# Antibody Fv design review: a phage integrase SAM-like domain

The target is a phage integrase SAM-like domain-containing protein from Flavobacteriales.

Target sequence: MHTLIPIFQHHNKQMKALVPQEYVPGTLERYETALKHTQEFMKHQYNIDDIPLEDINHAFIMDYDFYLRKERGL

Starting Fv, with heavy (HC) and light (LC) chains each numbered sequentially: VH: QVQLQQSGGGSVKPGGSLKLSCSASGFTLKNQSISWVRQTPEKRLEWVASMYFGNREYYPDTVKGRFTISRDTVKNIVYLQMSSLRSEDTAMYYCVRFGKMLRYWGQGTTVTVSS VL: DVLLTQTPLSLPVSLGEQASISCRSSQSLLSSYGSTLLEWYLQKPGQSPKLLIYKVSNRASGVPDRFSGSGSGTDFTLKISRVEAEDLGIYYCFQTLQRPYTFGGGTKLEIK

Here is the predicted structure of the unmutated complex.
């Protein structure tokens, strides 16, 4: 079973290994912030720590967009 | 607006079974996290079940194997099936919607397990 | 399991005075992403519990600003700056960092 958080963490670790050669430090920081916001959202909205990829649906995306706009001001 | 209306409590002897119901209005149960929390006569609060995305069920060891949370998204009802009941299961049982910093609690349903 | 220990068990107070309630966790409640997952609830007589504070210090909607939460790691405090009659009841801390999710034993706020 593949879940969102380990995949996101692995991506950020690979990106970190390529700074500064392929990415500026600010780019890595944005992805680390995105990971943090995703974890905060899932705990806030559903009281979960991770989600199977097959469970990510339209409602999940809509809820996340709303969360970012209302709760984070983004 | 949002309400959780509970039913199904009562008295039962040890080893017995009960099924609690929690009817939701003002929101749909699909993609929502619903939990059961009980309050003992000593006013102690205990989490006893949760159901999340994909009907994933979670329980503490104290009730695992004896309690089953389920839901009917058409009728918009969450259930707690309790079996092999013990005297220490005597409590007020609440259904609770977790998430969005809004914790909507039902009115509570009393379960009494005694000889 | 994460144990939450509340003190005192009973807190008599005069109306208009400050009240302070402690919750101690057997382990840190800090998540890997920087949120500390400690909540406070009030159960008024004859009612279901209601959320007061989430993530240590954030007041839930409709909660008066006389309620404030503080703390970090394992030690947390709820303060009521000027107790009103409507504040009476049992206060609980609650953690959602890891299953099983657990409540503190409760603190009964009552008038002297």
């Amino acid at each position: 079973m593949h879940t969102l958080i380990p995949i996101f963490q692995h991506h950020n670790k690979q990106m970190k290994a390529l700074v500064p050669q392929e990415y500026v430090p600010g780019t890595l920081e944005r992805y680390e912030t995105a990971l943090k916001h995703t974890q905060e959202f899932m705990k806030h909205q559903y009281n979960i720590d991770d989600i199977p990829l097959e469970d990510i649906n339209h409602a999940f995306i809509m809820d996340y967009d709303f969360y970012l706009r209302k709760e984070r001001g983004l | 607006q949002v309400q959780l209306q509970q039913s199904g409590g009562g008295s039962v002897k040890p080893g017995g079974s009960l099924k609690l119901s929690c009817s939701a209005s003002g929101f749909t149960l699909k993609n929502q996290s619903i939990s059961w929390v009980r309050q003992t006569p000593e006013k102690r609060l205990e989490w006893v079940a949760s159901m999340y995305f994909g009907n994933r069920e979670y329980y503490p060891d104290t009730v695992k194997g004896r309690f089953t949370i389920s839901r009917d998204t058409v009728k918009n009802i969450v259930y707690l099936q309790m079996s092999s009941l013990r005297s220490e299961d005597t409590a007020m049982y609440y259904c609770v919607r977790f998430g969005k910093m809004l914790r909507y609690w039902g009115q509570g349903t009393t379960v009494t397990v005694s000889s | 399991d994460v144990l939450l220990t509340q003190t005192p068990l009973s807190l008599p107070v005069s109306l208009g005075e400050q009240a302070s309630i402690s919750c101690r966790s057997s382990q840190s409640l800090l998540s890997s992403y920087g949120s500390t997952l400690l909540e406070w609830y009030l159960q008024k007589p004859g009612q279901s519990p209601k959320l007061l504070i989430y993530k240590v210090s954030n007041r839930a909607s409709g909660v008066p600003d006389r309620f404030s939460g503080s703390g970090s790691g394992t030690d947390f405090t709820l303060k009521i700056s000027r107790v009103e009659a409507e504040d009476l009841g049992i206060y609980y801390c609650f953690q959602t960092l890891q299953r099983p999710y657990t409540f503190g034993g409760g603190t009964k706020l009552e008038i002297k």

All structures and outcomes here are computed predictions, untested by experiment.

## 1. HC Y52R and F53M

Together, HC Y52R and F53M give a large predicted loss against the start. In the starting CDR-H2, Tyr52 hydrogen-bonds to target Asn47 and rests on Ile48, while HC Phe53 covers target Tyr46, Ile48 and Ile51. The mutant cannot be placed reliably. Adding charge and removing both rings may suit this hydrophobic patch poorly.

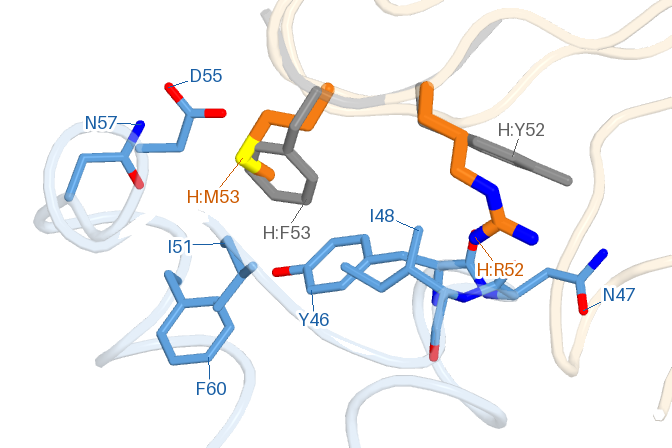
HC Y52R and F53M overlaid on the earlier pose near target Tyr46, Asn47, Ile48 and Ile51, with old side chains gray, new ones orange and target residues blue. The close-ups each come from a single predicted structure, whose polar contacts are dashed; only those that persist from model to model count as bonds in the text.

## 2. HC I34V and LC T96N

HC I34V with LC T96N is expected to enhance affinity. In CDR-L3, Asn96 keeps threonine's backbone hydrogen bond to target Lys43 and adds a bond to Asn47, plausibly because its amide reaches farther. HC position 34 makes no lasting contact either way, though an indirect contribution remains possible. Both mutations carry forward as the running best.

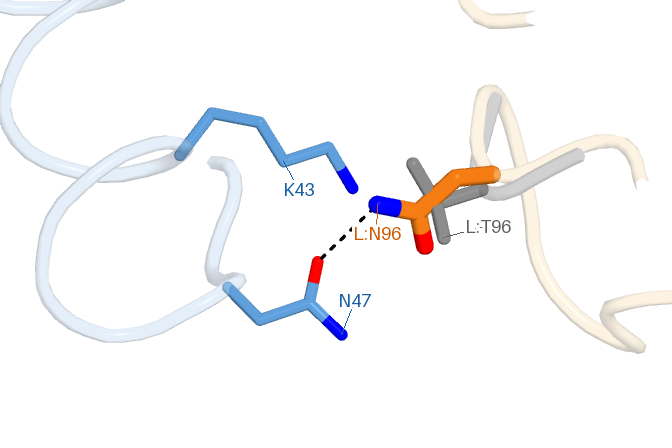
LC T96N beside target Lys43 and Asn47.

## 3. HC F98Q and LC N96S

With HC F98Q and LC N96S, computed binding goes down sharply. Both replaced residues meet target Asn47: HC Phe98 packs against it from CDR-H3, and LC Asn96 hydrogen-bonds to it. Disturbing both partners may be the cause, but the mutant has no dependable pose to confirm this.

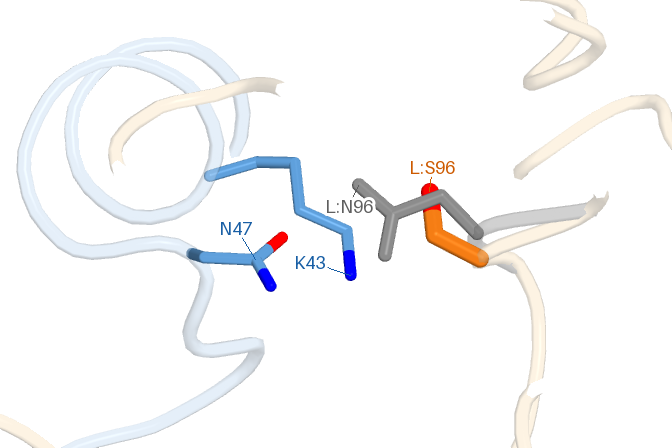
LC N96S overlaid on the earlier pose, with target Lys43 and Asn47.

## 4. LC N96E

LC N96E scores below the running best. Glutamate retains the hydrogen bonds to target Lys43 and Asn47 and adds packing against Lys43, which also gains a bond from LC Tyr101. These contacts do not explain the loss. One possibility is that partly burying a carboxylate costs more than the nearby lysine repays.

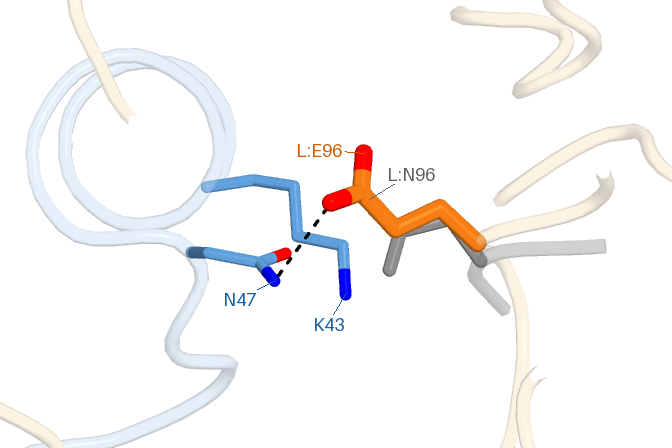
LC N96E next to target Lys43 and Asn47.

## 5. LC L97A

LC L97A leaves computed binding about level and is not kept. Leu97 in CDR-L3 only grazes target Lys43 and Asp49, and alanine makes no steady contact, so this side chain appears dispensable. Elsewhere, LC Asn96 gains packing against target Lys43, while HC Arg56 loses its salt bridges to target Glu54 and Asp55.

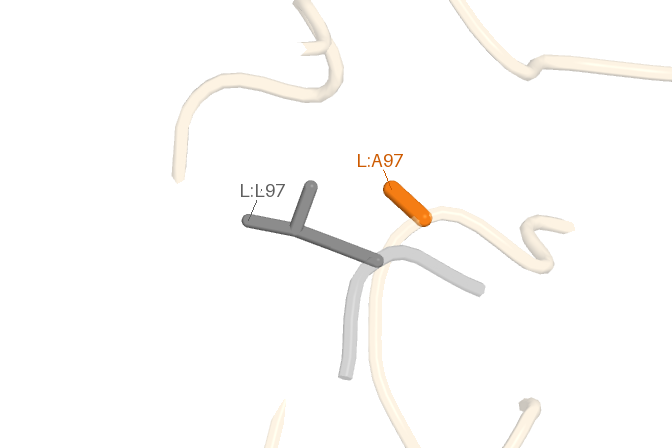
LC L97A, with no target residue near enough to show.

## 6. HC S33G

Predicted affinity is essentially unchanged by HC S33G, so serine stays. In CDR-H1, Ser33 lies against target Tyr46 and hydrogen-bonds to its backbone. Glycine gives up both interactions, suggesting that they add little in this setting.

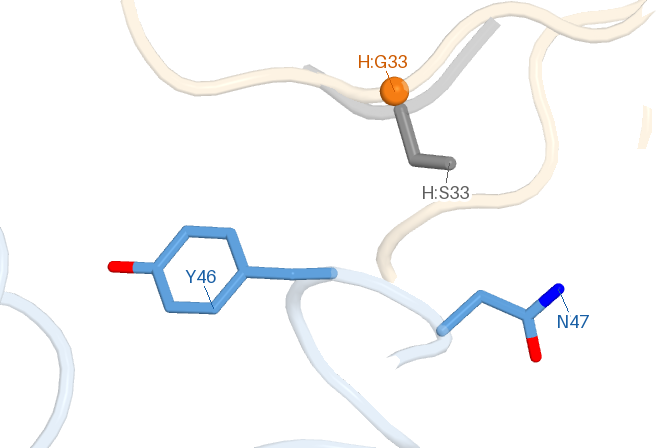
HC S33G beside target Tyr46 and Asn47.

## 7. HC Y52V and G99Y

The mutant combining HC Y52V and G99Y is predicted to bind more tightly and becomes the running best. HC Tyr52, at this stage, contacts target Ile48 and Ile51; valine keeps only Ile48. In CDR-H3, Gly99 brushes target His44 and Gln45, whereas tyrosine finds no steady partner. HC Ser33 also loses its hold on target Tyr46. The contacts do not account for the gain, and neither mutation can be credited alone.

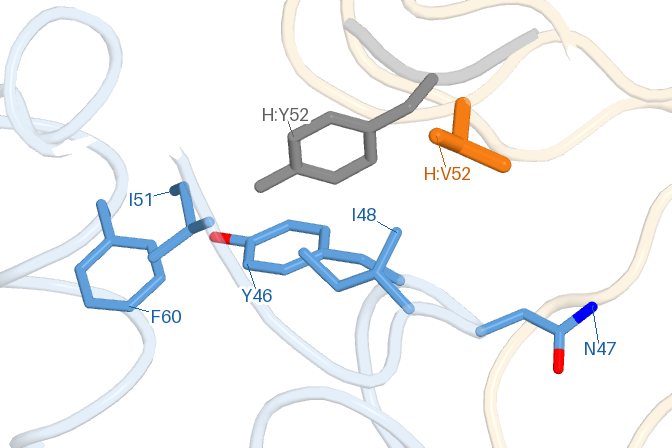
HC Y52V near target Tyr46, Asn47, Ile48 and Ile51.

## 8. HC G54Y and LC Y33E

HC G54Y plus LC Y33E is expected to reduce affinity greatly. Beforehand, Gly54 in CDR-H2 skims target Asp55, and Tyr33 in CDR-L1 lies across the target helix at Lys36, Gln39 and Glu40. No reliable pose emerges afterward. The new glutamate could sacrifice ring packing and repel target Glu40, or the bulky replacement for glycine could distort CDR-H2.

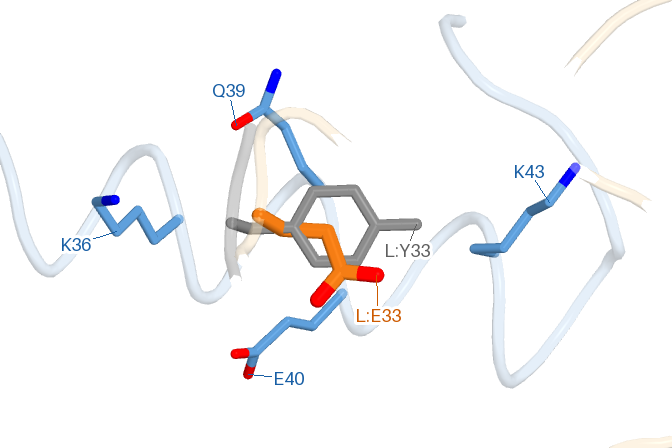
LC Y33E with target Lys36, Gln39, Glu40 and Lys43.

## 9. HC M101Q and LC L37Y

HC M101Q with LC L37Y scores about even with the running best, and neither is retained. Glutamine, like methionine, scarcely reaches target His44 from CDR-H3. In CDR-L1, tyrosine takes over leucine's packing against target Lys43, suggesting that either can cover the lysine's aliphatic stem. HC Ser33 gains a hydrogen bond to target Asn47 as LC Ser32 loses one to target Gln39.

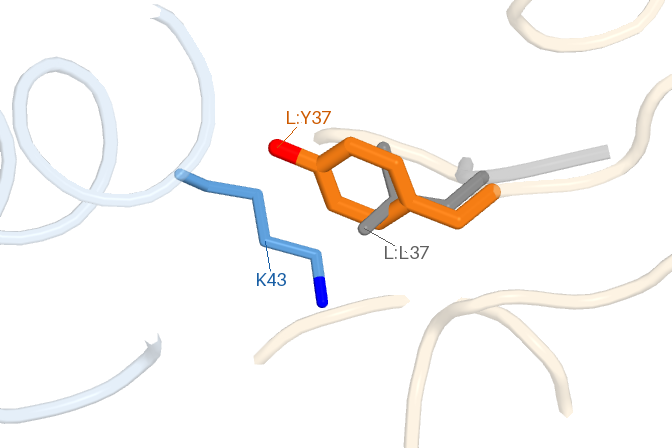
LC L37Y beside target Lys43.

## 10. HC R56Y and LC L97I

Pairing HC R56Y with LC L97I produces a predicted loss. In CDR-H2, tyrosine preserves arginine's packing against target Pro52 but cannot form its salt bridges to Glu54 and Asp55. LC Ile97 drops leucine's marginal contacts, while HC Ser33 and Met101 regain contacts with target Tyr46 and His44, respectively. The missing charge may matter, although mutant 5 loses the same bridges without a net penalty.

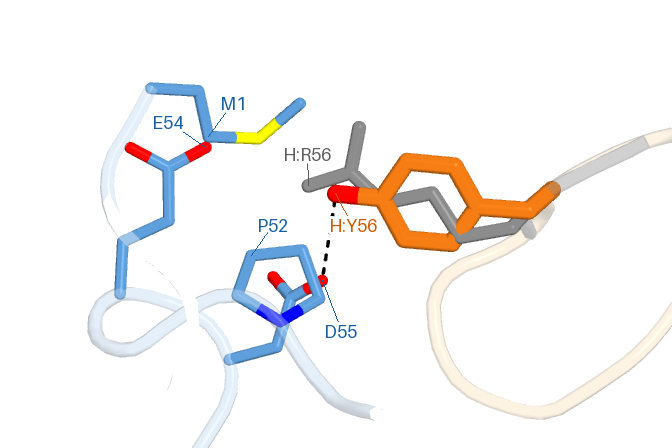
HC R56Y near target Pro52, Glu54 and Asp55.

## 11. HC K100L

With HC K100L, computed binding goes down. This CDR-H3 position keeps its packing and backbone-to-backbone hydrogen bond with target His44, and leucine additionally reaches Gln45 and Tyr67. Packing also grows elsewhere, though HC Arg56 loses its bridge to target Glu54. Lysine's charge or polarity may be worth more here than extra hydrophobic contact.

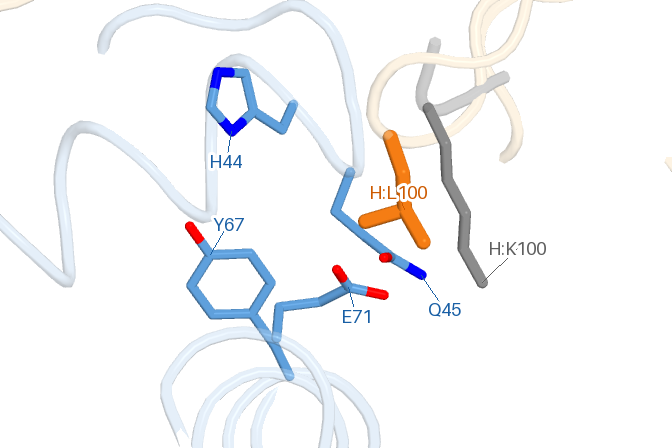
HC K100L among target His44, Gln45, Tyr67 and Glu71.

## 12. HC S33T

HC S33T brings a predicted gain and joins the running best. HC Ser33 now has only glancing contact with target Tyr46 and Asn47, and threonine restores the hydrogen bond to the Tyr46 backbone. Since glycine sheds that bond harmlessly in mutant 6, the bond may be only part of the reason; threonine's branched side chain might also steady the loop.

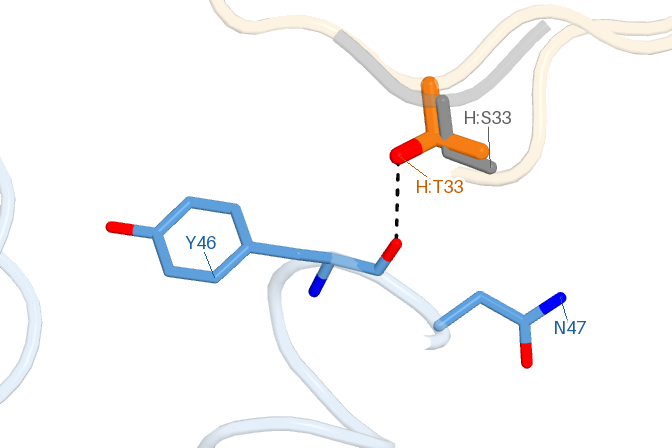
HC S33T next to target Tyr46 and Asn47.

## 13. HC T33S and V52F

The HC T33S and V52F mutant is predicted to bind more weakly. Serine still bonds to the target Tyr46 backbone, and phenylalanine, like valine, meets target Ile48. The unchanged contacts offer no explanation, and the lost methyl group cannot be separated from the added ring.

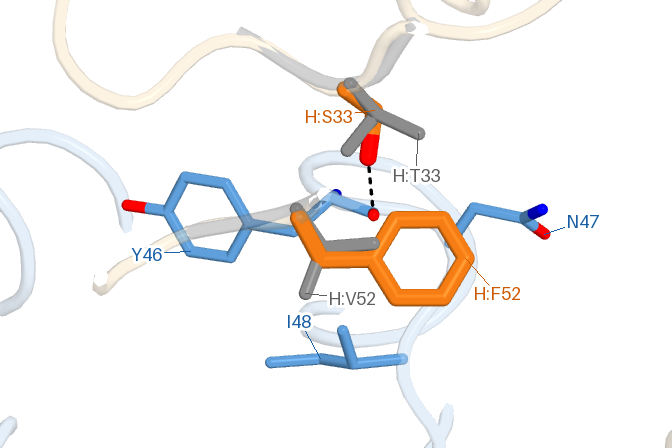
HC T33S and V52F with target Tyr46, Asn47 and Ile48.

## 14. HC V52L

HC V52L is expected to reduce affinity. Both side chains touch target Ile48, but the surroundings shift: HC Phe53 picks up target Asp55, HC Lys100 picks up target Gln45, and LC Ser32 loses its bond to target Gln39. Compact valine probably fits better than a longer side chain, a reading consistent with mutants 7 and 13.

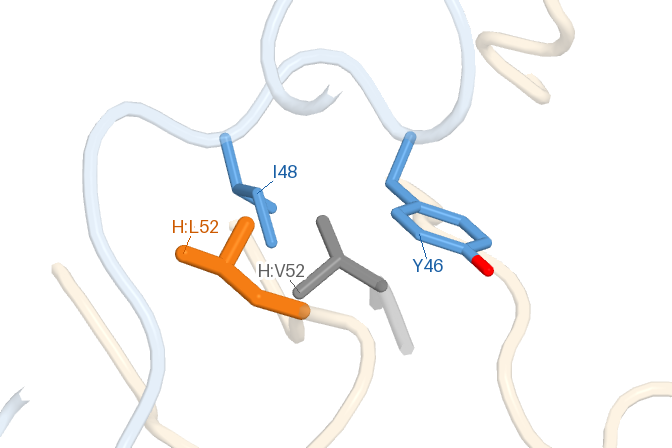
HC V52L beside target Tyr46 and Ile48.

## 15. HC F53I and R56L

HC F53I with R56L scores below the running best. HC Phe53 spans target Tyr46, Ile51, Asn57 and Phe60, whereas isoleucine reaches only Tyr46 and Phe60. HC Leu56 stays against target Pro52 but forfeits the salt bridges. Reduced coverage, lost charge or both may outweigh a new bond from LC Tyr101 to the target Asn47 backbone.

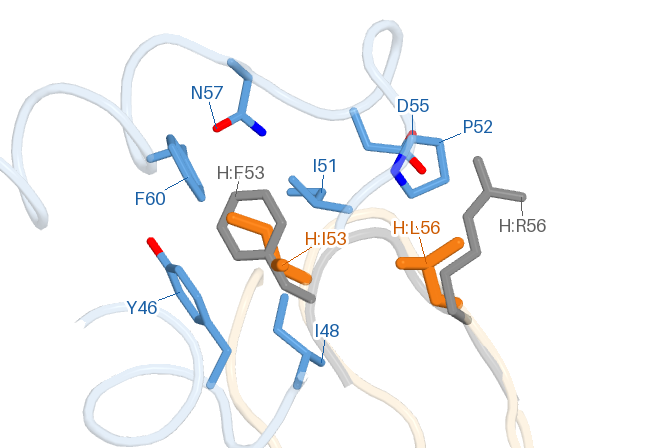
HC F53I and R56L near target Tyr46, Ile51, Pro52, Asp55 and Phe60.

## 16. HC R56F and LC Y33H

HC R56F and LC Y33H together cause a large predicted loss. HC Phe56 contacts target Met1 and Pro52 but lacks arginine's salt bridges. LC His33 keeps target Gln39 and Glu40 but loses Lys36, and LC Ser32 no longer bonds to target Gln39. Weakening two separate patches at once may explain the size of the drop.

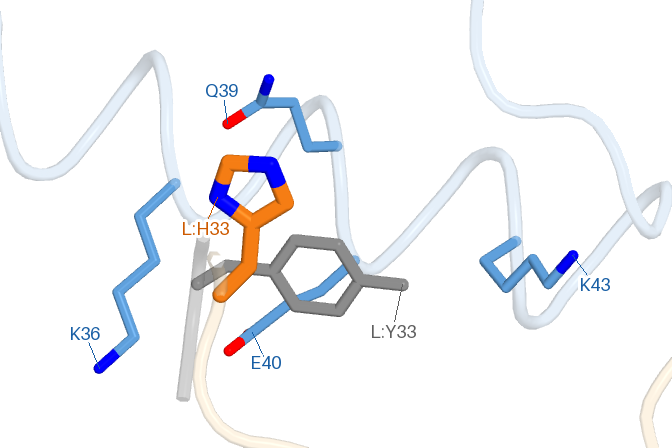
LC Y33H alongside target Lys36, Gln39, Glu40 and Lys43.

## Final design

Mutant 12 is the overall best, carrying HC S33T, I34V, Y52V and G99Y with LC T96N. Its computed binding is far above that of the start, and its interface is predicted with moderate confidence.

Final sequence: VH: QVQLQQSGGGSVKPGGSLKLSCSASGFTLKNQTVSWVRQTPEKRLEWVASMVFGNREYYPDTVKGRFTISRDTVKNIVYLQMSSLRSEDTAMYYCVRFYKMLRYWGQGTTVTVSS VL: DVLLTQTPLSLPVSLGEQASISCRSSQSLLSSYGSTLLEWYLQKPGQSPKLLIYKVSNRASGVPDRFSGSGSGTDFTLKISRVEAEDLGIYYCFQNLQRPYTFGGGTKLEIK

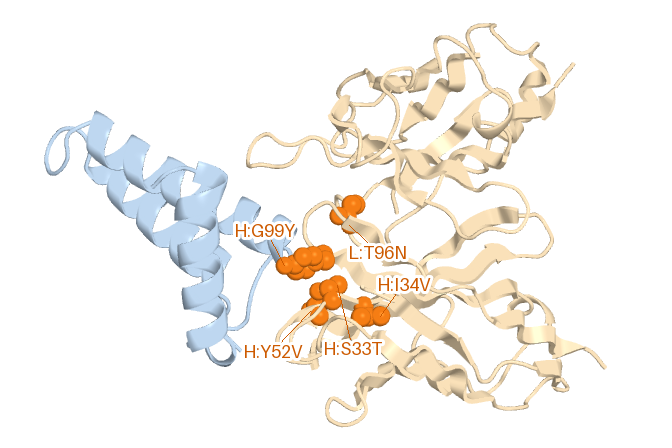
The final complex, with the target pale blue, the binder pale orange and side chains that differ from the start as orange spheres.

## What the predictions favor

Around target Tyr46, Ile48, Ile51 and Phe60, the predictions favor a small hydrogen-bonding threonine at HC 33, a compact valine at HC 52 and, less certainly, an aromatic ring at HC 53. Target Asn47 appears best served by a neutral amide at LC 96 alongside HC Phe98. Beside target His44, lysine is preferred to leucine at HC 100.

They also favor keeping HC Arg56 near acidic target Glu54 and Asp55, and LC Tyr33 across the target helix. As with HC Phe53 and Phe98, that evidence comes only from paired mutations. HC 101, LC 37 and LC 97 appear more tolerant.

The predictions argue against enlarging HC Val52, placing glutamate at LC 96, stripping aromatic rings from the main contacts, and trading the positive charges at HC 56 and 100 for hydrophobic packing.